# Designing a minibinder against bacterial 8-oxo-dGTP diphosphatase

The target is a bacterial 8-oxo-dGTP diphosphatase, an enzyme that breaks down an oxidized nucleotide before it can enter DNA. Its binding site consists largely of loops, bordered by strands and helices.

Target sequence: MVAAHHLSSPGHVEVAAGLVFHQGRLLITRRPAGTHLGGLWEFPGGKREPHETFEACLQRELREELGIEVEVGPLWCTVQHEYPEVRVQIHFYLCRWRAGEPRALGCAAWKWVDRRTLRRHRFPAADAQLLEQLVQTRKVWESAG

Starting binder, 63 residues: MNFEDFSYKELNELSDALEALDEKIDASGLSEEEKEAFEKELMAMRPEIMAADQAKEIEEALR

Computed backbone of the complex, before any changes:
């Protein structure tokens, strides 16, 4: 008999985030100053609403936060951020920009970065392996159209 | 250099300053060899900043 048991899991939050590529560049956004972990860079996304797929969630969140339209592709990886009162699980989806000029509607700033400049920016420490994987996977930066 | 005494805010400011310097060097008229040398020096600082940052992220999250 195997039971699914959540070890002290009342603080578990699930989020989808987009690795949005356009012309060999990746979109990053900055958390507003004065918020939790403010000033760090991250990838745009959010929580699902009831009855929403992760794909629909990402399209909605990117429109709301940045005013852009994206095509949502496959799951890239899942990362866990551990904090004293909450565990945040983030599902990173590979996305392609489709339309719109980014605007800072729900973030402090946004930026298109390339493979060389990505790691010039401060991200949460829990993203270190994600950043390494992105930098090492040259093909994901190639703009095949 | 030791960044462990920097506050969370000071680490953000330092990271912004390094990013701005990297951008100025990229846009400069320096040779590619000179740009590469500067980038190597600035990149060498980032692991020390990240190491100091992890403890500060935990402290900031507890606030």
């Amino acid at each position: 008999m195997v039971a699914a048991h959540h070890l002290s899991s009342p603080g578990h939050v699930e989020v989808a985030a987009g690795l949005v590529f356009h012309q060999g560049r990746l979109l990053i956004t900055r958390r507003p100053a004065g918020t939790h972990l403010g000033g760090l860079w991250e990838f745009p996304g959010g929580k699902r609403e009831p009855h929403e797929t992760f794909e629909a969630c990402l399209q909605r969140e990117l429109r709301e936060e940045l005013g852009i339209e994206v095509e949502v592709g496959p799951l890239w990886c899942t990362v866990q951020h551990e904090y004293p009162e909450v565990r945040v699980q983030i599902h990173f989806y590979l996305c392609r920009w489709r339309a719109g000029e980014p605007r800072a509607l729900g973030c402090a700033a946004w930026k298109w970065v390339d493979r060389r400049t990505l790691r010039r920016h401060r991200f949460p420490a829990a993203d270190a392996q994600l950043l390494e994987q992105l930098v090492q996977t040259r093909k994901v930066w190639e703009s095949a159209g | 250099m030791n960044f462990e005494d920097f506050s969370y805010k000071e680490l953000n400011e330092l990271s912004d300053a390094l990013e701005a310097l990297d951008e100025k060097i990229d846009a400069s008229g320096l040779s590619e060899e000179e740009k590469e040398a500067f980038e190597k020096e600035l990149m060498a600082m980032r692991p020390e900043i990240m190491a100091a940052d992890q403890a500060k992220e935990i402290e900031e999250a507890l606030r």

The site combines basic residues (R30, K111, R116, R119, R120, R122) with nonpolar ones (L37, L40, P124, A125), and the binder meets it with two helices. All structures and outcomes here are model predictions, so experiments might show something different. Each trial changes the current lead, initially the starting binder. Residues belong to the binder unless assigned to the target.

## Trial 1

Do S15L, D16P and R46L together leave binding intact?

Prediction: No, they impair it, and the lead stands. In helix 1, S15 rests against target R122 and D16 forms a salt bridge with target R30; in helix 2, R46 lies along target R120. The variant cannot be placed reliably. Proline removes a charge and tends to disrupt helices, making it a plausible but unproven culprit.

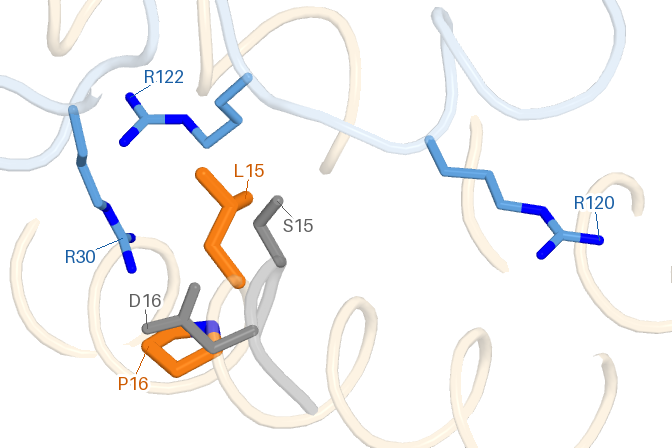
S15L and D16P laid onto the earlier pose near target R30, R120 and R122, with old side chains gray, new ones orange and target residues blue. Throughout, dashed lines are the polar contacts of just the one model drawn; the text counts only contacts that most of the models share.

## Trial 2

What does R46D alone do to affinity?

Prediction: It reduces it, and the change is dropped. No dependable pose emerges. Although a negative charge seems suited to this basic site, aspartate may be too short and polar to replace the arginine's hydrocarbon stem against target R120.

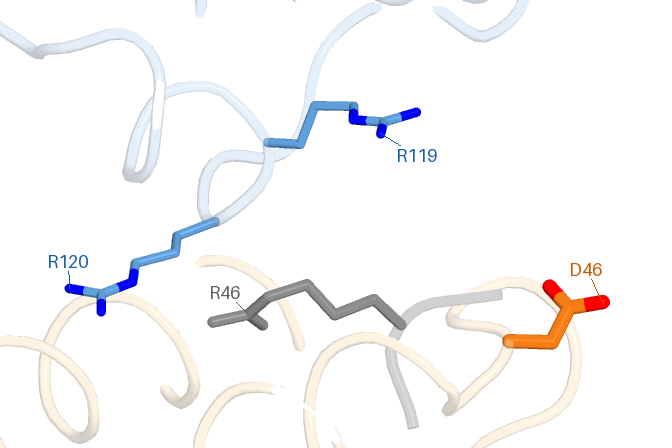
R46D laid onto the earlier pose, beside target R119 and R120.

## Trial 3

Do D22G and A55K make this a weaker binder?

Prediction: No, a stronger one, which becomes the current lead. Glycine gives up D22's salt bridge and only grazes target R120, while position 55, in helix 2, has no lasting contact before or after. Elsewhere, S15 gains a hydrogen bond to the backbone of target R122, E19 gains one to target W41, and M43 meets target R119. Removing a side chain may let the binder settle better, though neither change is tested alone.

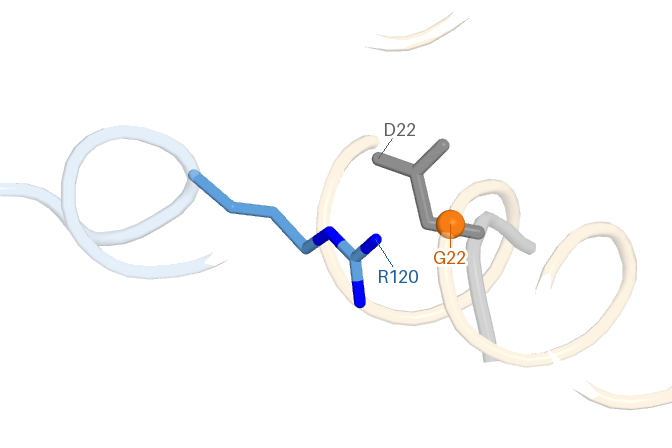
D22G beside target R120.

## Trial 4

Are D26E and E39S worth making?

Prediction: Probably not; binding falls sharply, and both are discarded. From opposite helices, D26 and E39 each form salt bridges with target R116 and R120. Serine removes one charge and glutamate extends the other, which could unsettle this network, but the variant's position is too uncertain to tell.

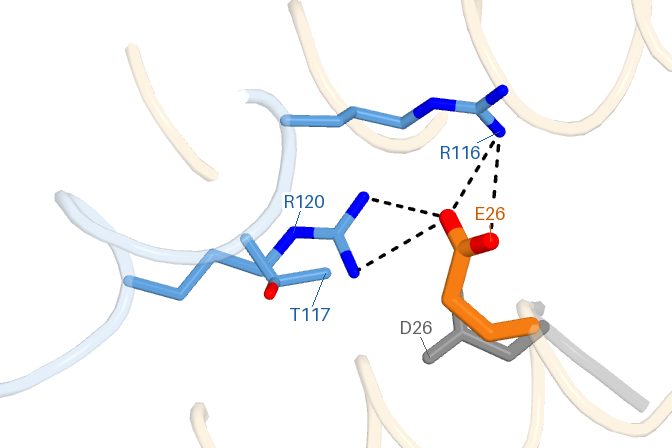
D26E near target R116, T117 and R120.

## Trial 5

Does binding survive S15D with G22D?

Prediction: No, it is severely impaired, so the lead is unchanged. S15 had nestled against target R122 and hydrogen-bonded to its backbone, and G22 had skimmed target R120. Now no convincing pose is found. Since the starting binder accommodates D22, suspicion falls on a charge crowded into position 15, although the two may act together.

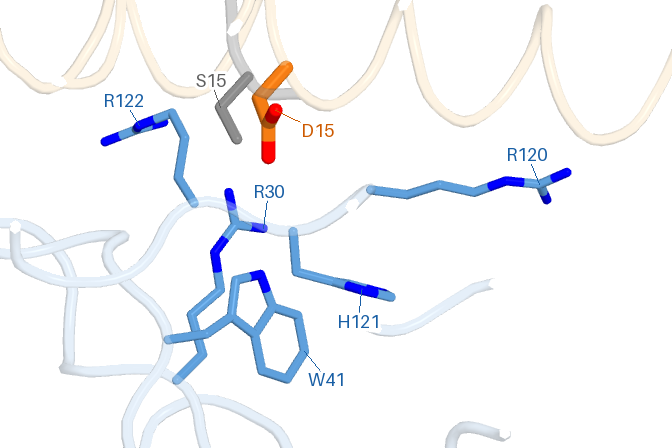
S15D among target R30, W41, R120, H121 and R122.

## Trial 6

How does D16E affect affinity?

Prediction: It leaves it about the same, and D16 stays. Glutamate keeps the salt bridge with target R30 and adds some surface contact with it, while small gains and losses appear elsewhere. Either acid seems able to reach this flexible arginine.

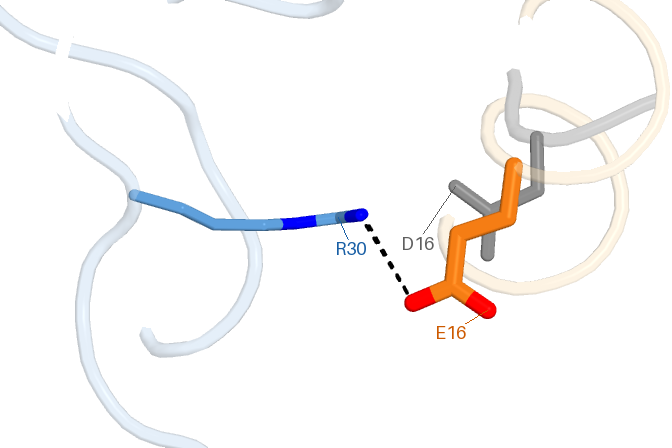
D16E beside target R30.

## Trial 7

Is the binder weaker with Y8H and D53Y?

Prediction: Yes, much weaker, and neither is kept. Y8, in helix 1, touches target L37 and R122 and hydrogen-bonds to the backbone of target L37 and G38. D53, in helix 2, forms a salt bridge with target R122. The variant has no trustworthy pose; the smaller ring, the lost charge or both could be responsible.

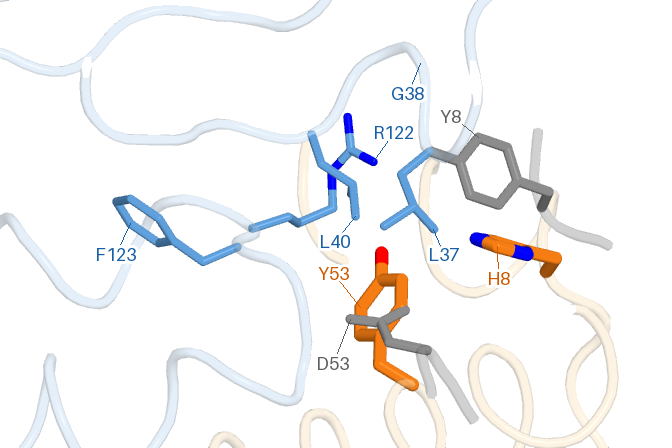
Y8H and D53Y near target L37, G38, L40, R122 and F123.

## Trial 8

Are Y8W and E19I worth adopting?

Prediction: Probably, yes; binding improves, and both enter the lead. Tryptophan covers target L40 as well as L37, retaining the hydrogen bond to the backbone of target G38 but not that of L37. Isoleucine, in helix 1, loses E19's hydrogen bond to target W41 but still lies against target R120 and H121. Burying more nonpolar surface may explain the gain, which belongs to the pair.

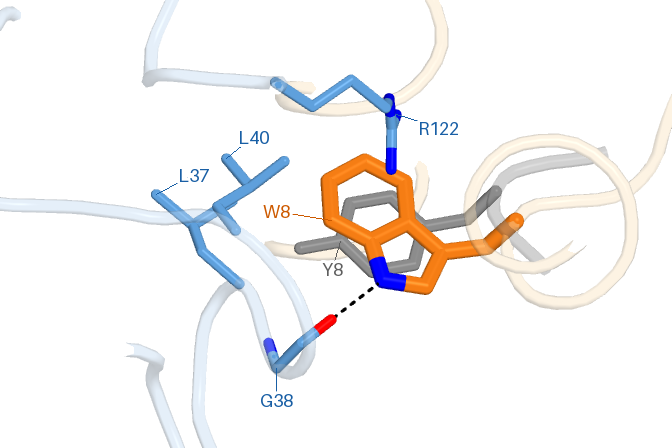
Y8W with target L37, G38, L40 and R122.

## Trial 9

Do W8R and E57A preserve binding?

Prediction: No, they impair it badly and are set aside. W8 had covered the target's two leucines, while E57, in helix 2, had touched target L37 and P124 and hydrogen-bonded to the backbone of target A125. The new arrangement is unresolved. Arginine probably suits the leucine patch poorly, and alanine's side chain cannot make that hydrogen bond.

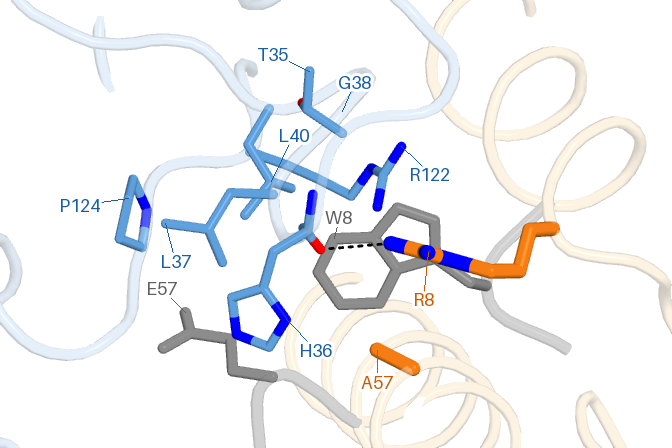
W8R and E57A near target L37, G38, L40, R122 and P124.

## Trial 10

What do D16N and E23D do to affinity?

Prediction: They reduce it greatly, and the lead stands. Neutral asparagine replaces the salt bridge to target R30 with a hydrogen bond. In helix 1, D23 keeps E23's salt bridge with target K111 and adds one with target R120. The lost charge at 16 or shorter reach at 23 may matter, but the contacts do not explain so large a drop.

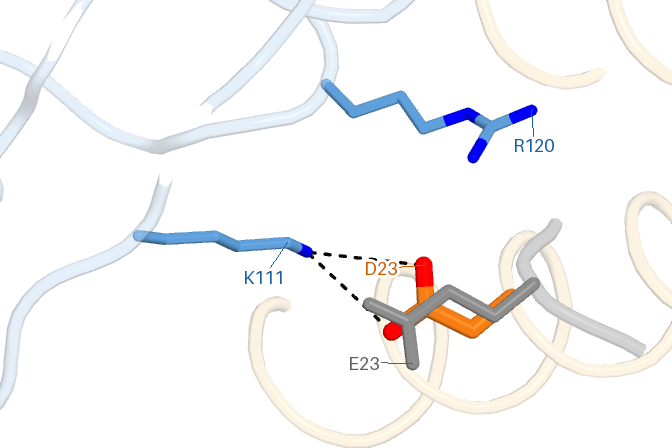
E23D with target K111 and R120.

## Trial 11

Do M43L, P47A and Q54Y, all in helix 2, weaken the binder?

Prediction: No, they strengthen it, and all are carried forward. Leucine retains methionine's contact with target R119 but not R120, tyrosine takes over glutamine's place against target A125, and position 47 stays clear of the target. Replacing proline may steady the helix, and the aromatic ring may cover the alanine better, but their contributions cannot be separated.

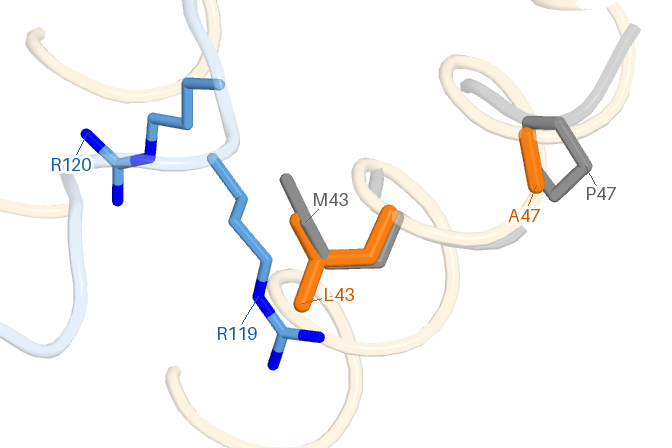
M43L and P47A near target R119 and R120.

## Trial 12

Is E34K worthwhile?

Prediction: Not for binding, which hardly changes, so E34 remains. Neither side chain at this helix 2 position makes a sustained contact with the target, which probably explains why reversing the charge matters so little.

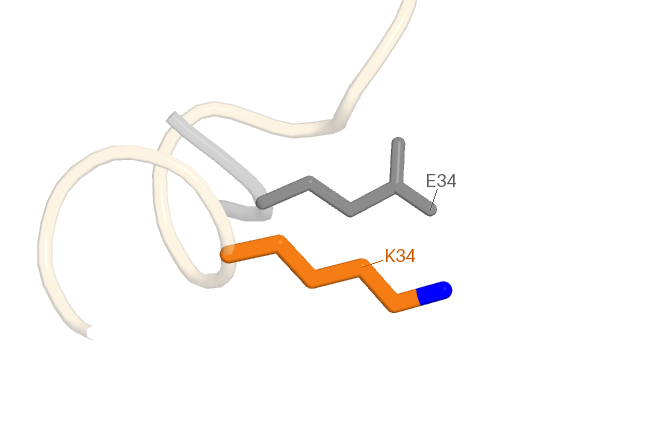
E34K, with no target residue close enough to be drawn.

## Trial 13

Do L11K, I19M and E23D leave binding intact?

Prediction: No, they impair it greatly, and none is retained. L11, in helix 1, had leaned on target R122; lysine puts a positive charge beside it. Methionine preserves isoleucine's contacts with target R120 and H121, while D23 swaps target K111 for R120 as its salt-bridge partner. Repulsion at 11 is a plausible cause, though E23D also appears in trial 10's large loss.

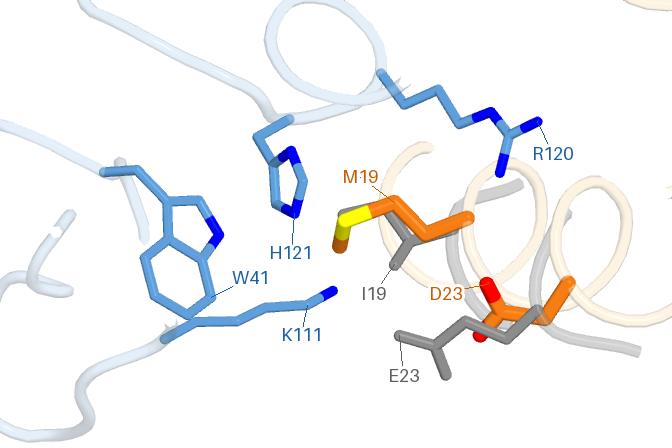
I19M and E23D among target W41, K111, R120 and H121.

## Trial 14

What does R46L alone do to affinity?

Prediction: It raises it, giving a new lead. R46 now sits against target R122, bringing like charges together. Leucine removes that repulsion and contacts both target R120 and R122, and M50 also reaches the latter, although W8 and L11 lose some contacts. Given aspartate's result in trial 2, nonpolar character probably matters beyond removing the positive charge. Trial 1 included this change too, but with two others and on an earlier design.

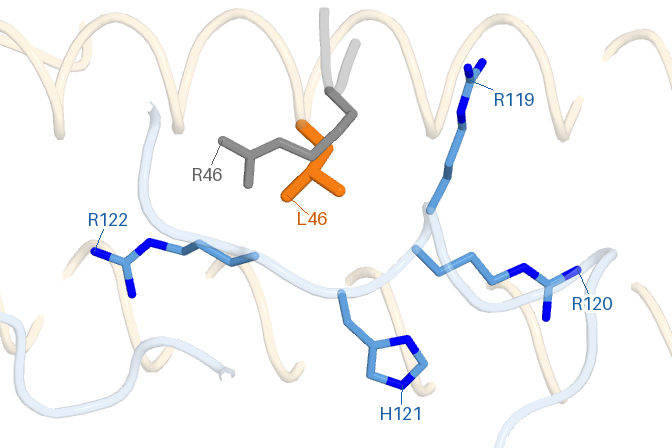
R46L beside target R119, R120, H121 and R122.

## Trial 15

Does D26Q make the binder weaker?

Prediction: Yes, far weaker, so D26 stays. Neutral glutamine cannot reproduce the salt bridges with target R116 and R120, and the variant finds no reliable placement. Glutamine is also longer, as is the glutamate of trial 4, so both charge and length may count.

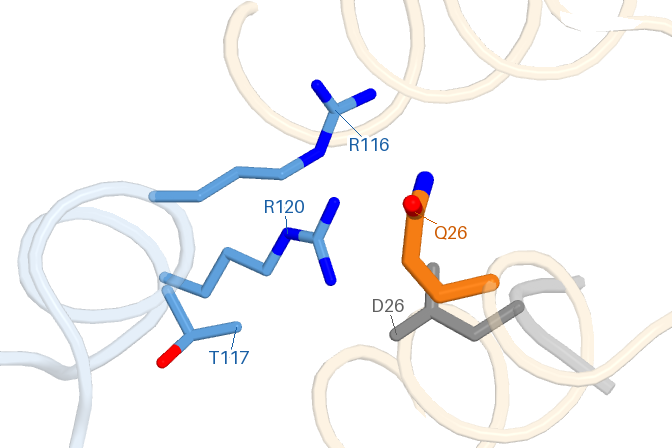
D26Q near target R116, T117 and R120.

## Trial 16

Are S15G and I58A worth making?

Prediction: Probably, yes; binding gains, and both join the lead. Glycine only brushes target R122, where serine had rested, and position 58, in helix 2, has no consistent contact either way. The backbone of L11 now hydrogen-bonds to target R122, E39 gains a salt bridge with target R116, and E57 gains contact with target P124. Extra room at 15 would fit the losses seen with larger residues there, but no trial isolates that position.

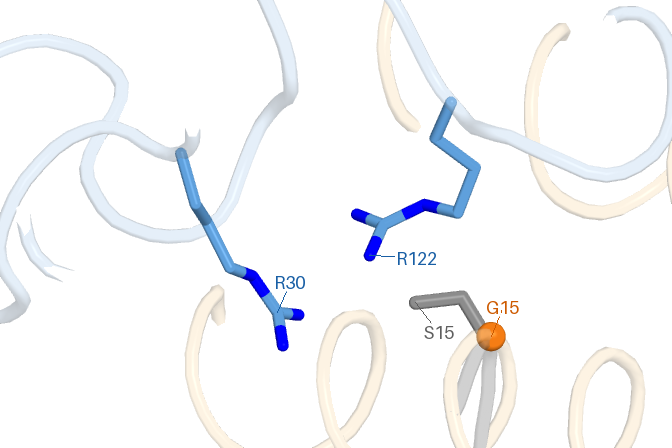
S15G near target R30 and R122.

## Trial 17

Does binding withstand D53A?

Prediction: No, it is heavily impaired, and D53 is kept. Alanine loses the salt bridge and scarcely reaches target R122. The contacts of L11 and M50 with that arginine vanish too, as does G22's backbone hydrogen bond to target R120. D53 may hold the arginine in place for its neighbors, consistent with trial 7.

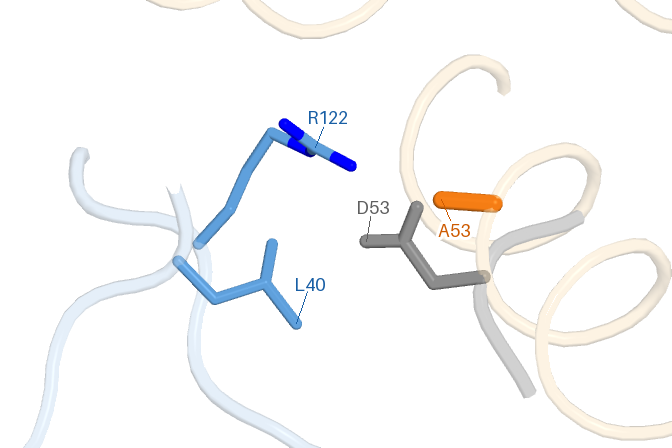
D53A near target L40 and R122.

## Trial 18

How do L42A and Y54R affect affinity?

Prediction: They leave it essentially unchanged, and the lead stands. In helix 2, alanine gives up L42's marginal contact with target R120. Arginine keeps tyrosine's contact with target A125 and adds a hydrogen bond to the backbone of target F123, while G22 and L43 lose contacts with target R120. These effects may be small or may cancel.

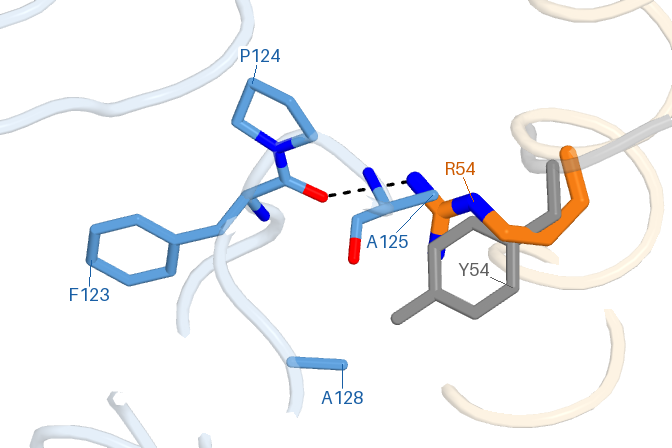
Y54R beside target F123, P124, A125 and A128.

## The resulting design

The best design overall comes from trial 16 and carries Y8W, S15G, E19I, D22G, M43L, R46L, P47A, Q54Y, A55K and I58A. It is predicted to bind far better than the starting binder, with a confidently modelled interface.

Final sequence: MNFEDFSWKELNELGDALIALGEKIDASGLSEEEKEAFEKELLAMLAEIMAADYKKEAEEALR

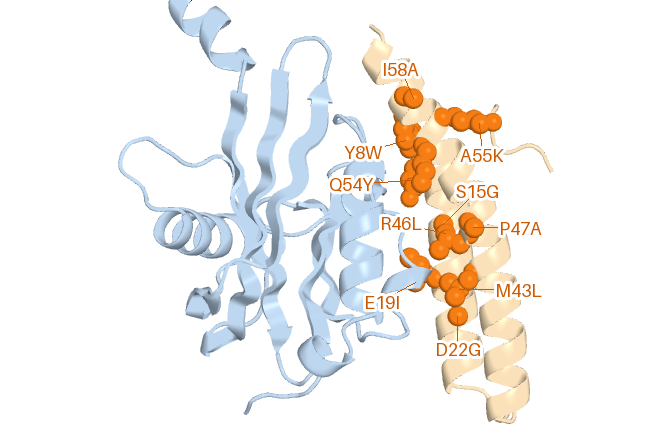
The final complex, with the target pale blue, the binder pale orange and side chains that differ from the start as orange spheres.

## What this target wants from a binder

The predictions favor well-placed acids facing the target's basic residues. The clearest cases are D26, paired with target R116 and R120, and D53, paired with target R122. Either aspartate or glutamate serves at 16, opposite target R30. E23 and E39 complete the salt bridges, though they are changed only alongside other residues.

Around these charges, the predictions favor nonpolar surface: leucine at 46 against target R120 and R122 and, on evidence from combined changes, tryptophan at 8 over target L37 and L40, isoleucine at 19 and leucine at 43. Glycines at 15 and 22 appear to leave useful room. N12 and E57 supply hydrogen bonds to the target's backbone, while position 54 accepts tyrosine or arginine against target A125.

The predictions argue against neutralizing D26 or D53 and against aspartate at 46. More tentatively, they disfavor positive charges at 8 or 11, larger side chains at 15, proline at 16 and shortening E23.